User: Which surface of the target does this nanobody cover? The target is an ImmA/IrrE family metallo-endopeptidase from Arthrobacter.

Target: MSLEMLASTMGVQLRRDPHLPPGWWGAYDLETHTVTLHPKLGPIQYRSTLAHELGHARFKHRESTTHTEWQASVWASRRLITPEAFHDAVYWADTVTGVASILEVMPADVETYVTAMTSRERRHLQKALAKAKTA

Starting binder: QVQLVESGGGLVQAEGSLRLSCLVSGDTFSGRNLGWYRQAPGKQREFVARILIFNMGVYADSVRGRFTISKDNSKKTLYLQMGSLQPEDTAVYYCRLESSDTYWGQGTQVTVSS

A model of the two together, with the target as the first chain:
């Protein structure tokens, strides 16, 4: 399911609007249940920003705080990155930018994904990679 | 081309600690499958540890909890912090990098006395 289809399922109105404040990539407004995205975002920036704003919509965030931004970022990173794709990406690359390039996400999405990994998820990854290349 | 140079080996008593370094020279420090292997006399070379993104490490069972792998991208150096060393850790330790080819260092001797 694409992020646009997910937005529709959530009842979220999507807009592409050049009238966002300078430097803003997107915004979520709880009162109108609307996500607004800057029209000049590249494809990866667009997907990443849309996922993040849908995170705010998922949790019905009214305000931007450290907690609500983190919550939205974690939700977005887990939507954009699957465990299987992440395992494959870290097999081929050992830098944030390299992994992000393989996954076609923003570097911040990778950083958030790794920071939010549980101990169980980390152990599973480590065990899988230990067995894959130890001749 | 790539060269790997290990250092920091030596003689240490059981329960001691050592820190190995691997300096990577050339274009490819930010490659993949960067890690440590070891070989004791008369044995096959065995995996010790491999570095992942955010200094997350993958370890052989025999060293998990005692050894810590890390890297410093700015110094192009891979590290292996070895703690609680035992005589069975005695080996030549090799740094390995896989990029366009597989590169090995010349190794550094670690000897743990009982």
């Amino acid at each position: 399911m694409s992020l646009e289809m997910l937005a529709s399922t959530m009842g979220v109105q999507l807009r592409r609007d050049p009238h966002l404040p300078p430097g803003w990539w997107g915004a979520y407004d709880l009162e109108t249940h609307t996500v607004t995205l800057h029209p000049k975002l590249g494809p990866i920036q667009y997907r990443s920003t849309l996922a993040h704003e849908l995170g705010h919509a998922r949790f019905k965030h009214r305000e931007s705080t450290t907690h609500t931004e983190w919550q939205a970022s974690v939700w977005a990173s887990r939507r954009l990155i699957t465990p299987e794709a992440f395992h494959d990406a870290v097999y081929w690359a050992d830098t944030v930018t390299g992994v992000a390039s393989i996954l076609e996400v923003m570097p911040a999405d990778v950083e958030t994904y790794v920071t939010a990994m549980t101990s169980r998820e980390r152990r599973h990854l480590q065990k899988a990679l230990a067995k894959a290349k130890t001749a | 081309q790539v060269q790997l140079v290990e250092s920091g080996g030596g003689l240490v008593q059981a329960e001691g600690s050592l820190r190995l370094s691997c300096l990577v020279s050339g274009d490819t420090f930010s490659g993949r499958n960067l890690g440590w292997y070891r070989q004791a006399p008369g044995k096959q070379r065995e995996f010790v540890a491999r570095i992942l993104i955010f200094n997350m490490g993958v370890y052989a069972d025999s060293v998990r909890g005692r050894f810590t792998i890390s890297k410093d991208n700015s110094k192009k150096t891979l590290y292996l912090q070895m703690g609680s060393l035992q005589p069975e850790d005695t080996a030549v330790y090799y740094c390995r990098l896989e990029s366009s080819d597989t590169y090995w260092g010349q190794g550094t001797q670690v000897t743990v006395s009982s």

Advisor: It covers a largely helical patch, including the target's Trp92, Asp94, Val96, Val114 and Leu129, mainly with CDR2. Numbering is sequential along each chain. Every structure and outcome here is computed, not measured. Each mutant is compared with the template, the best design so far.

User: What does arginine 32 to aspartate do? In CDR1, the arginine lies against the target's Trp92.

Advisor: Predicted binding is weaker, with no reliable placement on the target. A short acid may suit a surface near the target's Asp94 poorly.

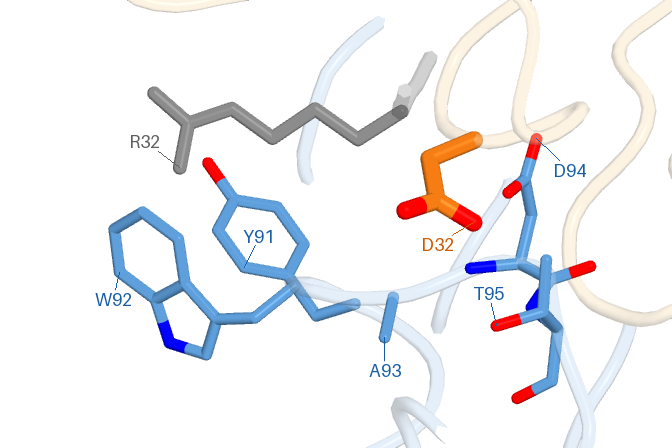
Arginine 32 to aspartate, overlaid on the earlier pose near Trp92 and Asp94, with the old side chain gray, the new orange and target residues blue. Only one of the repeated predictions is pictured each time, with dashes for its possible hydrogen bonds; some don't hold up in repeat predictions, and the text doesn't count them.

User: And phenylalanine 54 to valine, in CDR2? The ring rests on the target's Val96, Glu111 and Val114.

Advisor: This mutant is predicted to bind worse, and its pose is uncertain. Valine is probably too short to span that patch.

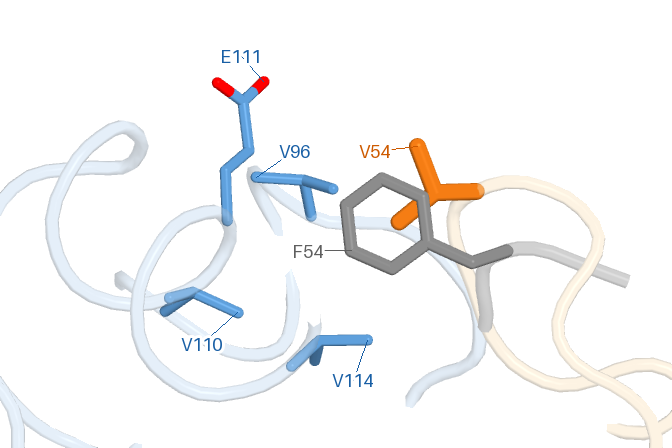
Phenylalanine 54 to valine, near Val96, Glu111 and Val114.

User: What about glycine 31 to asparagine? This CDR1 glycine only grazes the target's Ala93 and Asp94.

Advisor: It comes out ahead in the prediction and becomes the template. Asn31 packs against the target's Ala93 and Thr95 and hydrogen bonds with Asp94 and Thr95. Its amide likely suits the loop's exposed backbone.

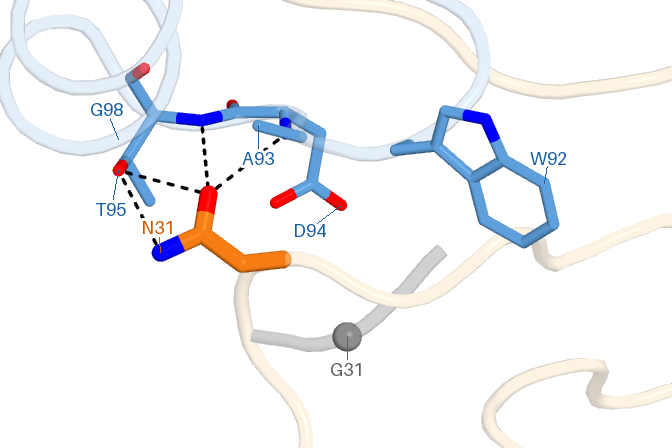
Glycine 31 to asparagine, beside Ala93, Asp94 and Thr95.

User: Suppose the substitution is phenylalanine 54 to tyrosine, at that same patch around the target's Val96?

Advisor: Predicted binding is stronger, so Tyr54 joins the template. It keeps the target's Val96 and Val114 but leaves Glu111. The ring presumably preserves hydrophobic cover, though no new contact explains the gain.

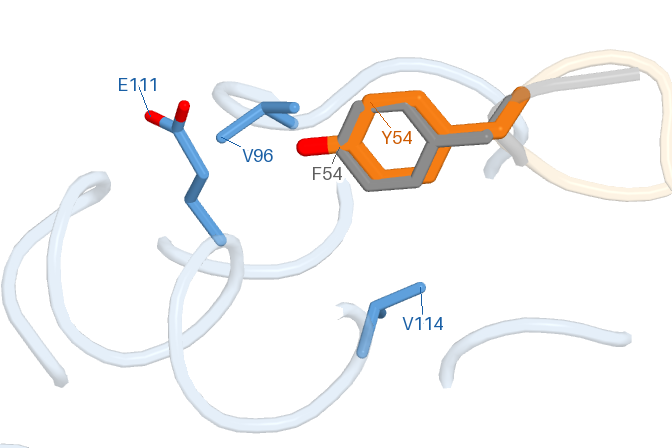
Phenylalanine 54 to tyrosine, with Val96, Glu111 and Val114.

User: How do asparagine 31 to glycine, asparagine 33 to glycine and tyrosine 54 to leucine fare together? Asn31 holds the target's loop, Asn33 in CDR1 hydrogen bonds to its Tyr91, and Tyr54 covers its valines.

Advisor: Predicted binding is about unchanged, and the template stays. The glycines give up the asparagines' hydrogen bonds, while Leu54 touches the target's Val96, Glu111 and Val114. Losses and gains may cancel, but their shares cannot be separated.

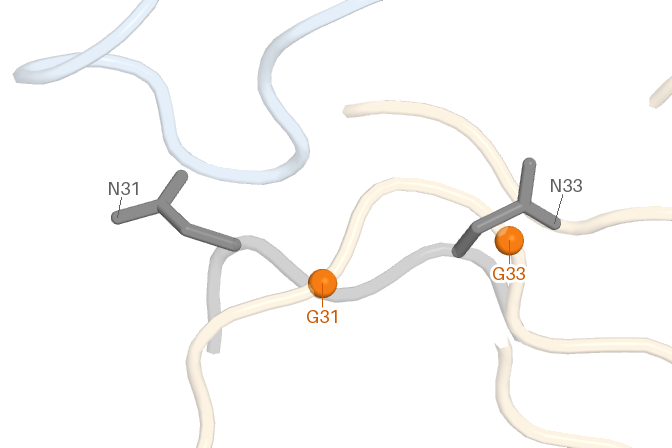
Asparagines 31 and 33 to glycine, the old binder overlaid on the new pose, with no target residue near enough to draw.

User: What about valine 58 to phenylalanine? This CDR2 valine sits against the target's Gln126, Leu129 and Ala130.

Advisor: The mutant is expected to be a much weaker binder, with no dependable pose. The ring probably cannot fit so close to the helix.

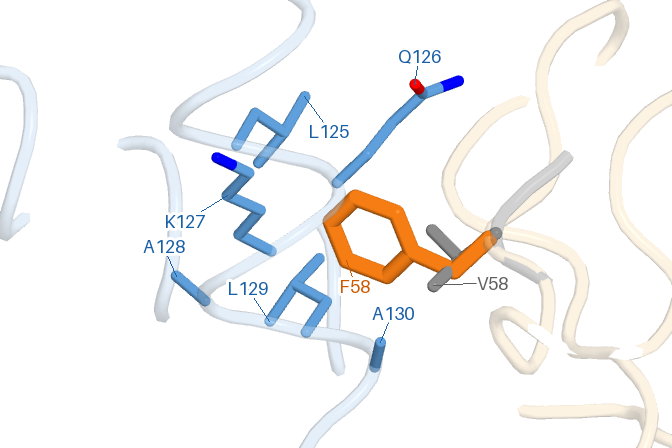
Valine 58 to phenylalanine, overlaid on the earlier pose beside Gln126, Leu129 and Ala130.

User: And asparagine 33 to arginine? The asparagine bonds to both backbone and side chain of the target's Tyr91.

Advisor: It falls far behind in the prediction. Arg33 still bonds to Tyr91 and reaches the target's Trp92, but the backbone bond goes, as do the binder's contacts with Leu125 and Ala130. The longer side chain may shift this template's fit.

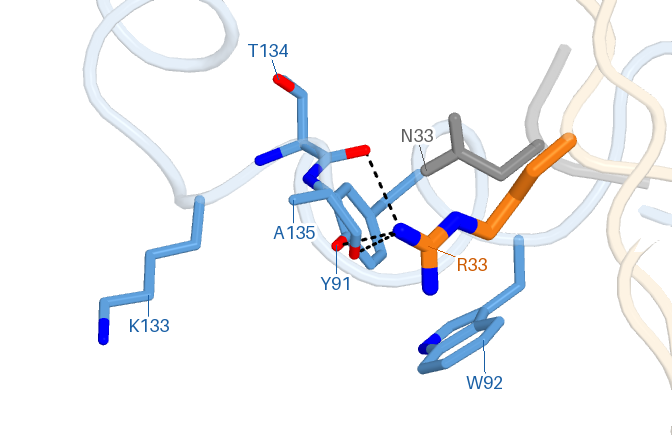
Asparagine 33 to arginine, near Tyr91 and Trp92.

User: What if asparagine 33 to arginine comes with tyrosine 54 to leucine and threonine 102 to isoleucine? The first two sites touch the target's Tyr91 and valines; Thr102, in CDR3, has no lasting contact.

Advisor: This mutant is predicted to bind better, and all three substitutions enter the template. Arg33 lies on the target's Tyr91 and Trp92, Leu54 on Val96 and Val114, and Ile102 makes no stable contact. The binder's Met56 gains Val114. Arginine's effect apparently depends on its companions, neither of which can be singled out.

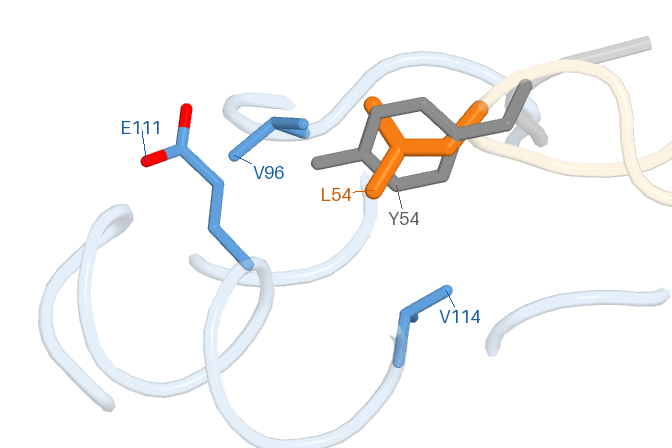
Tyrosine 54 to leucine, with Val96, Glu111 and Val114.

User: What does asparagine 31 to glycine do alone, given the asparagine's bonds to the target's Asp94 and Thr95?

Advisor: Predicted binding is weaker. Gly31 keeps only backbone bonding to Asp94, which suggests the amide's grip on the loop matters.

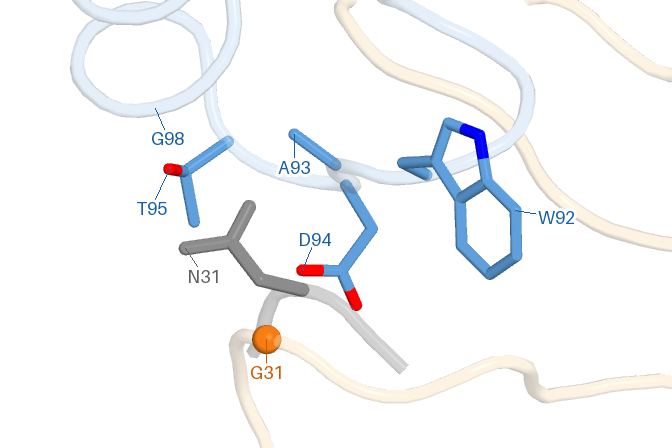
Asparagine 31 to glycine, beside Ala93, Asp94 and Thr95.

User: And tyrosine 59 to arginine? This CDR2 tyrosine just brushes the target's Gln126.

Advisor: It comes out behind in the prediction. Arg59 skims the target's Ala130, while the binder's Leu52 loses Leu125 and Val58 loses Gln126. Tyrosine may help position its neighbours.

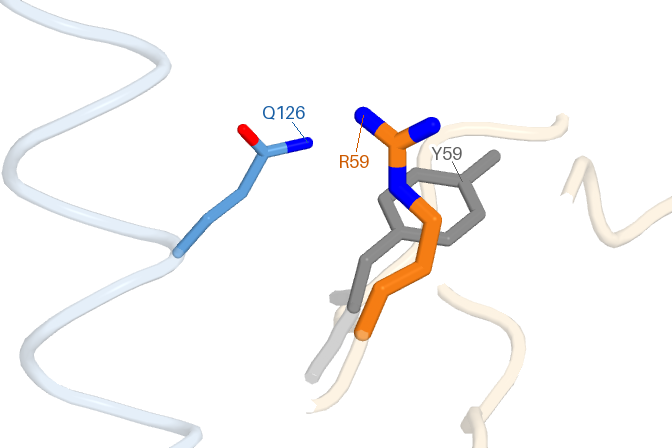
Tyrosine 59 to arginine, near Gln126.

User: What about isoleucine 53 to valine, in CDR2? The isoleucine nestles against the target's Asp94, Thr95, Val96 and Val99.

Advisor: A stronger binder is expected, and Val53 enters the template. It keeps those contacts, while the binder's Met56 gains Leu125, Lys71 bonds to Asp94's backbone, and Tyr59 replaces Gly57 in bonding to Gln126. The smaller side chain may let CDR2 settle more snugly.

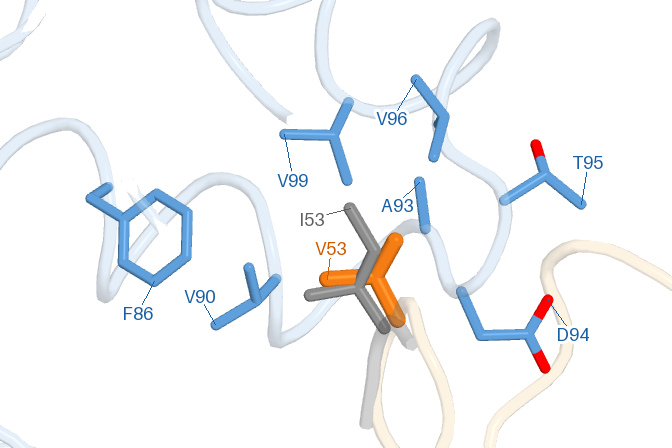
Isoleucine 53 to valine, among Asp94, Thr95, Val96 and Val99.

User: And arginine 50 to lysine? This CDR2 arginine hydrogen bonds to the backbone of the target's Leu129.

Advisor: Predicted binding is far weaker. Lys50 lies on the target's Thr134 instead, and the binder's Leu52 loses Leu125. Arginine's reach and shape seem to matter beyond its charge.

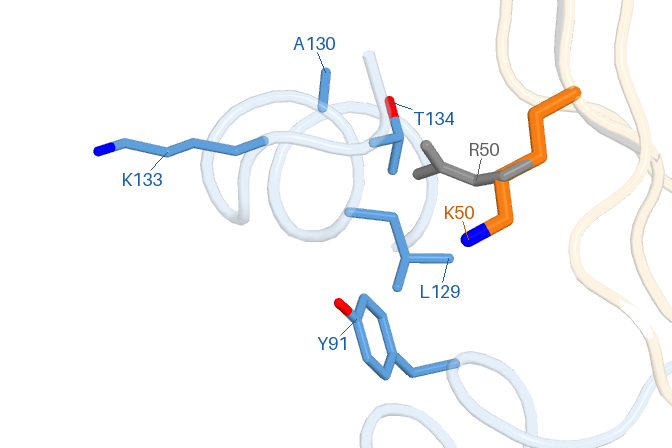
Arginine 50 to lysine, near Leu129 and Thr134.

User: How about tyrosine 59 to serine, now that the tyrosine's backbone bonds to the target's Gln126?

Advisor: The mutant is predicted to bind much worse. Ser59 loses that bond and only grazes the target's Ala130. Leu52 again comes off Leu125, consistent with the ring supporting CDR2.

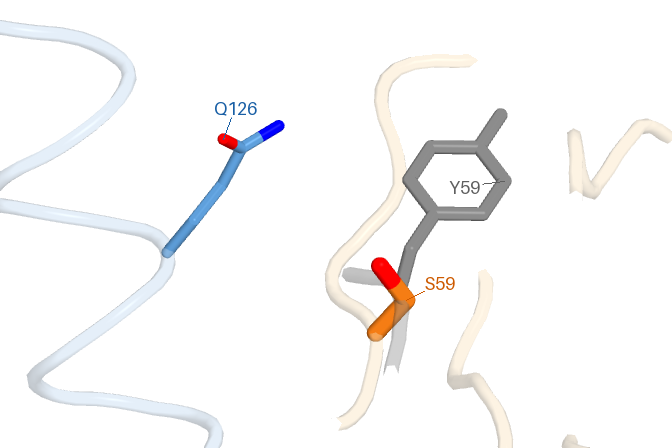
Tyrosine 59 to serine, near Gln126.

User: What about serine 30 to valine, leucine 52 to phenylalanine and glycine 57 to lysine? Ser30 in CDR1 brushes the target's Asp94 and Thr95; in CDR2, Leu52 rests on its Leu125 and Leu129, and Gly57 skims Gln126.

Advisor: Together they come out far behind in the prediction, with no trustworthy pose. Added bulk may crowd the helix, but no single substitution can be blamed.

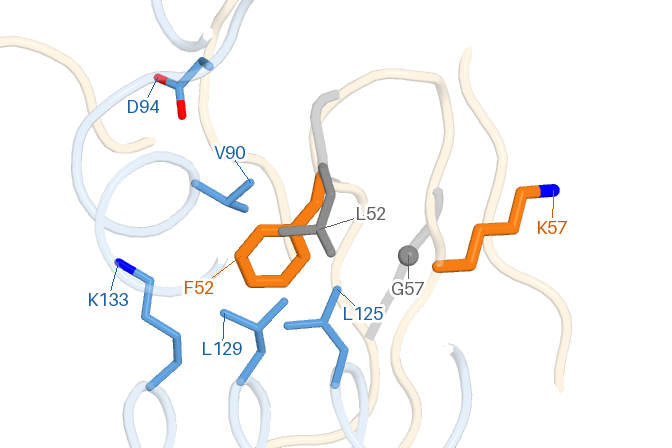
Leucine 52 to phenylalanine and glycine 57 to lysine, with Leu125 and Leu129.

User: And serine 30 to aspartate, at that light contact with the target's loop?

Advisor: Predicted binding holds roughly level, so Ser30 stays. Asp30 packs on the target's Thr95 but brings like charge near Asp94, and these effects may offset each other.

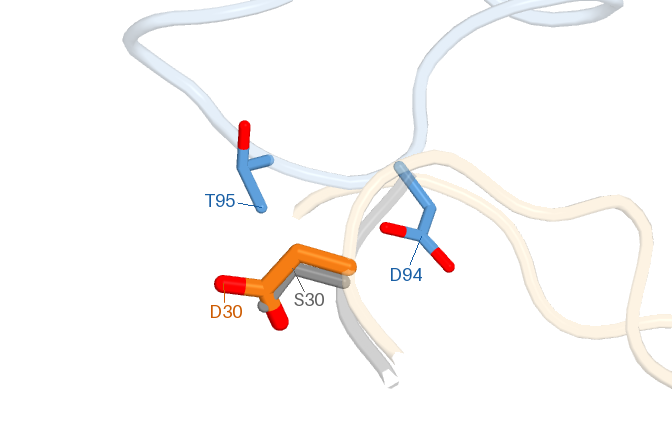
Serine 30 to aspartate, beside Asp94 and Thr95.

User: What does methionine 56 to tryptophan do? This CDR2 methionine touches the target's Phe86, Val114 and Leu125.

Advisor: It is expected to be a far weaker binder. Trp56 keeps Leu125 but trades Phe86 and Val114 for the target's Met117 and Arg122. The rigid ring probably cannot follow flexible methionine into that recess.

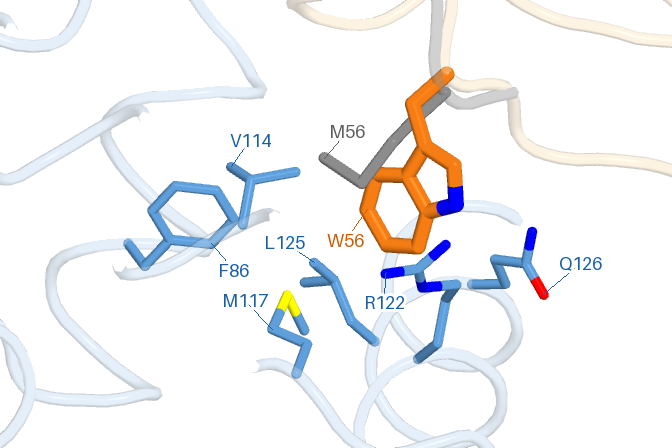
Methionine 56 to tryptophan, among Phe86, Val114, Met117, Arg122 and Leu125.

User: Which design is best overall?

Advisor: The template carrying Asn31, Arg33, Val53, Leu54 and Ile102. It is predicted to bind far better than the start, with moderate confidence in its interface.

Final binder: QVQLVESGGGLVQAEGSLRLSCLVSGDTFSNRRLGWYRQAPGKQREFVARILVLNMGVYADSVRGRFTISKDNSKKTLYLQMGSLQPEDTAVYYCRLESSDIYWGQGTQVTVSS

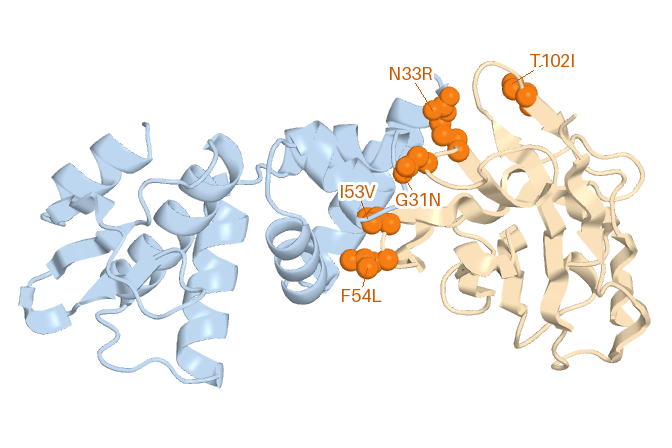
The final complex, target pale blue and binder pale orange, with side chains that differ from the start as orange spheres.

User: What does this target want from a binder?

Advisor: The predictions favor a hydrophobic CDR2 of moderate bulk: Val53 against the target's Val96 and Val99, Leu54 or an aromatic ring over Val96 and Val114, Met56 by Phe86, and Leu52 and Val58 along the helix bearing Leu129.

Around that core, they favor the binder's Asn31 bonding to the target's Asp94 and Thr95, framework Lys71 beside Asp94, Arg50 reaching Leu129's backbone, and tyrosine at 59. Arg33 on the target's Tyr91 and Trp92 is favored only alongside its companion substitutions. They disfavor large rings at binder positions 56 and 58, valine at 54, glycine alone at 31, aspartate at 32, lysine at 50, and arginine or serine at 59.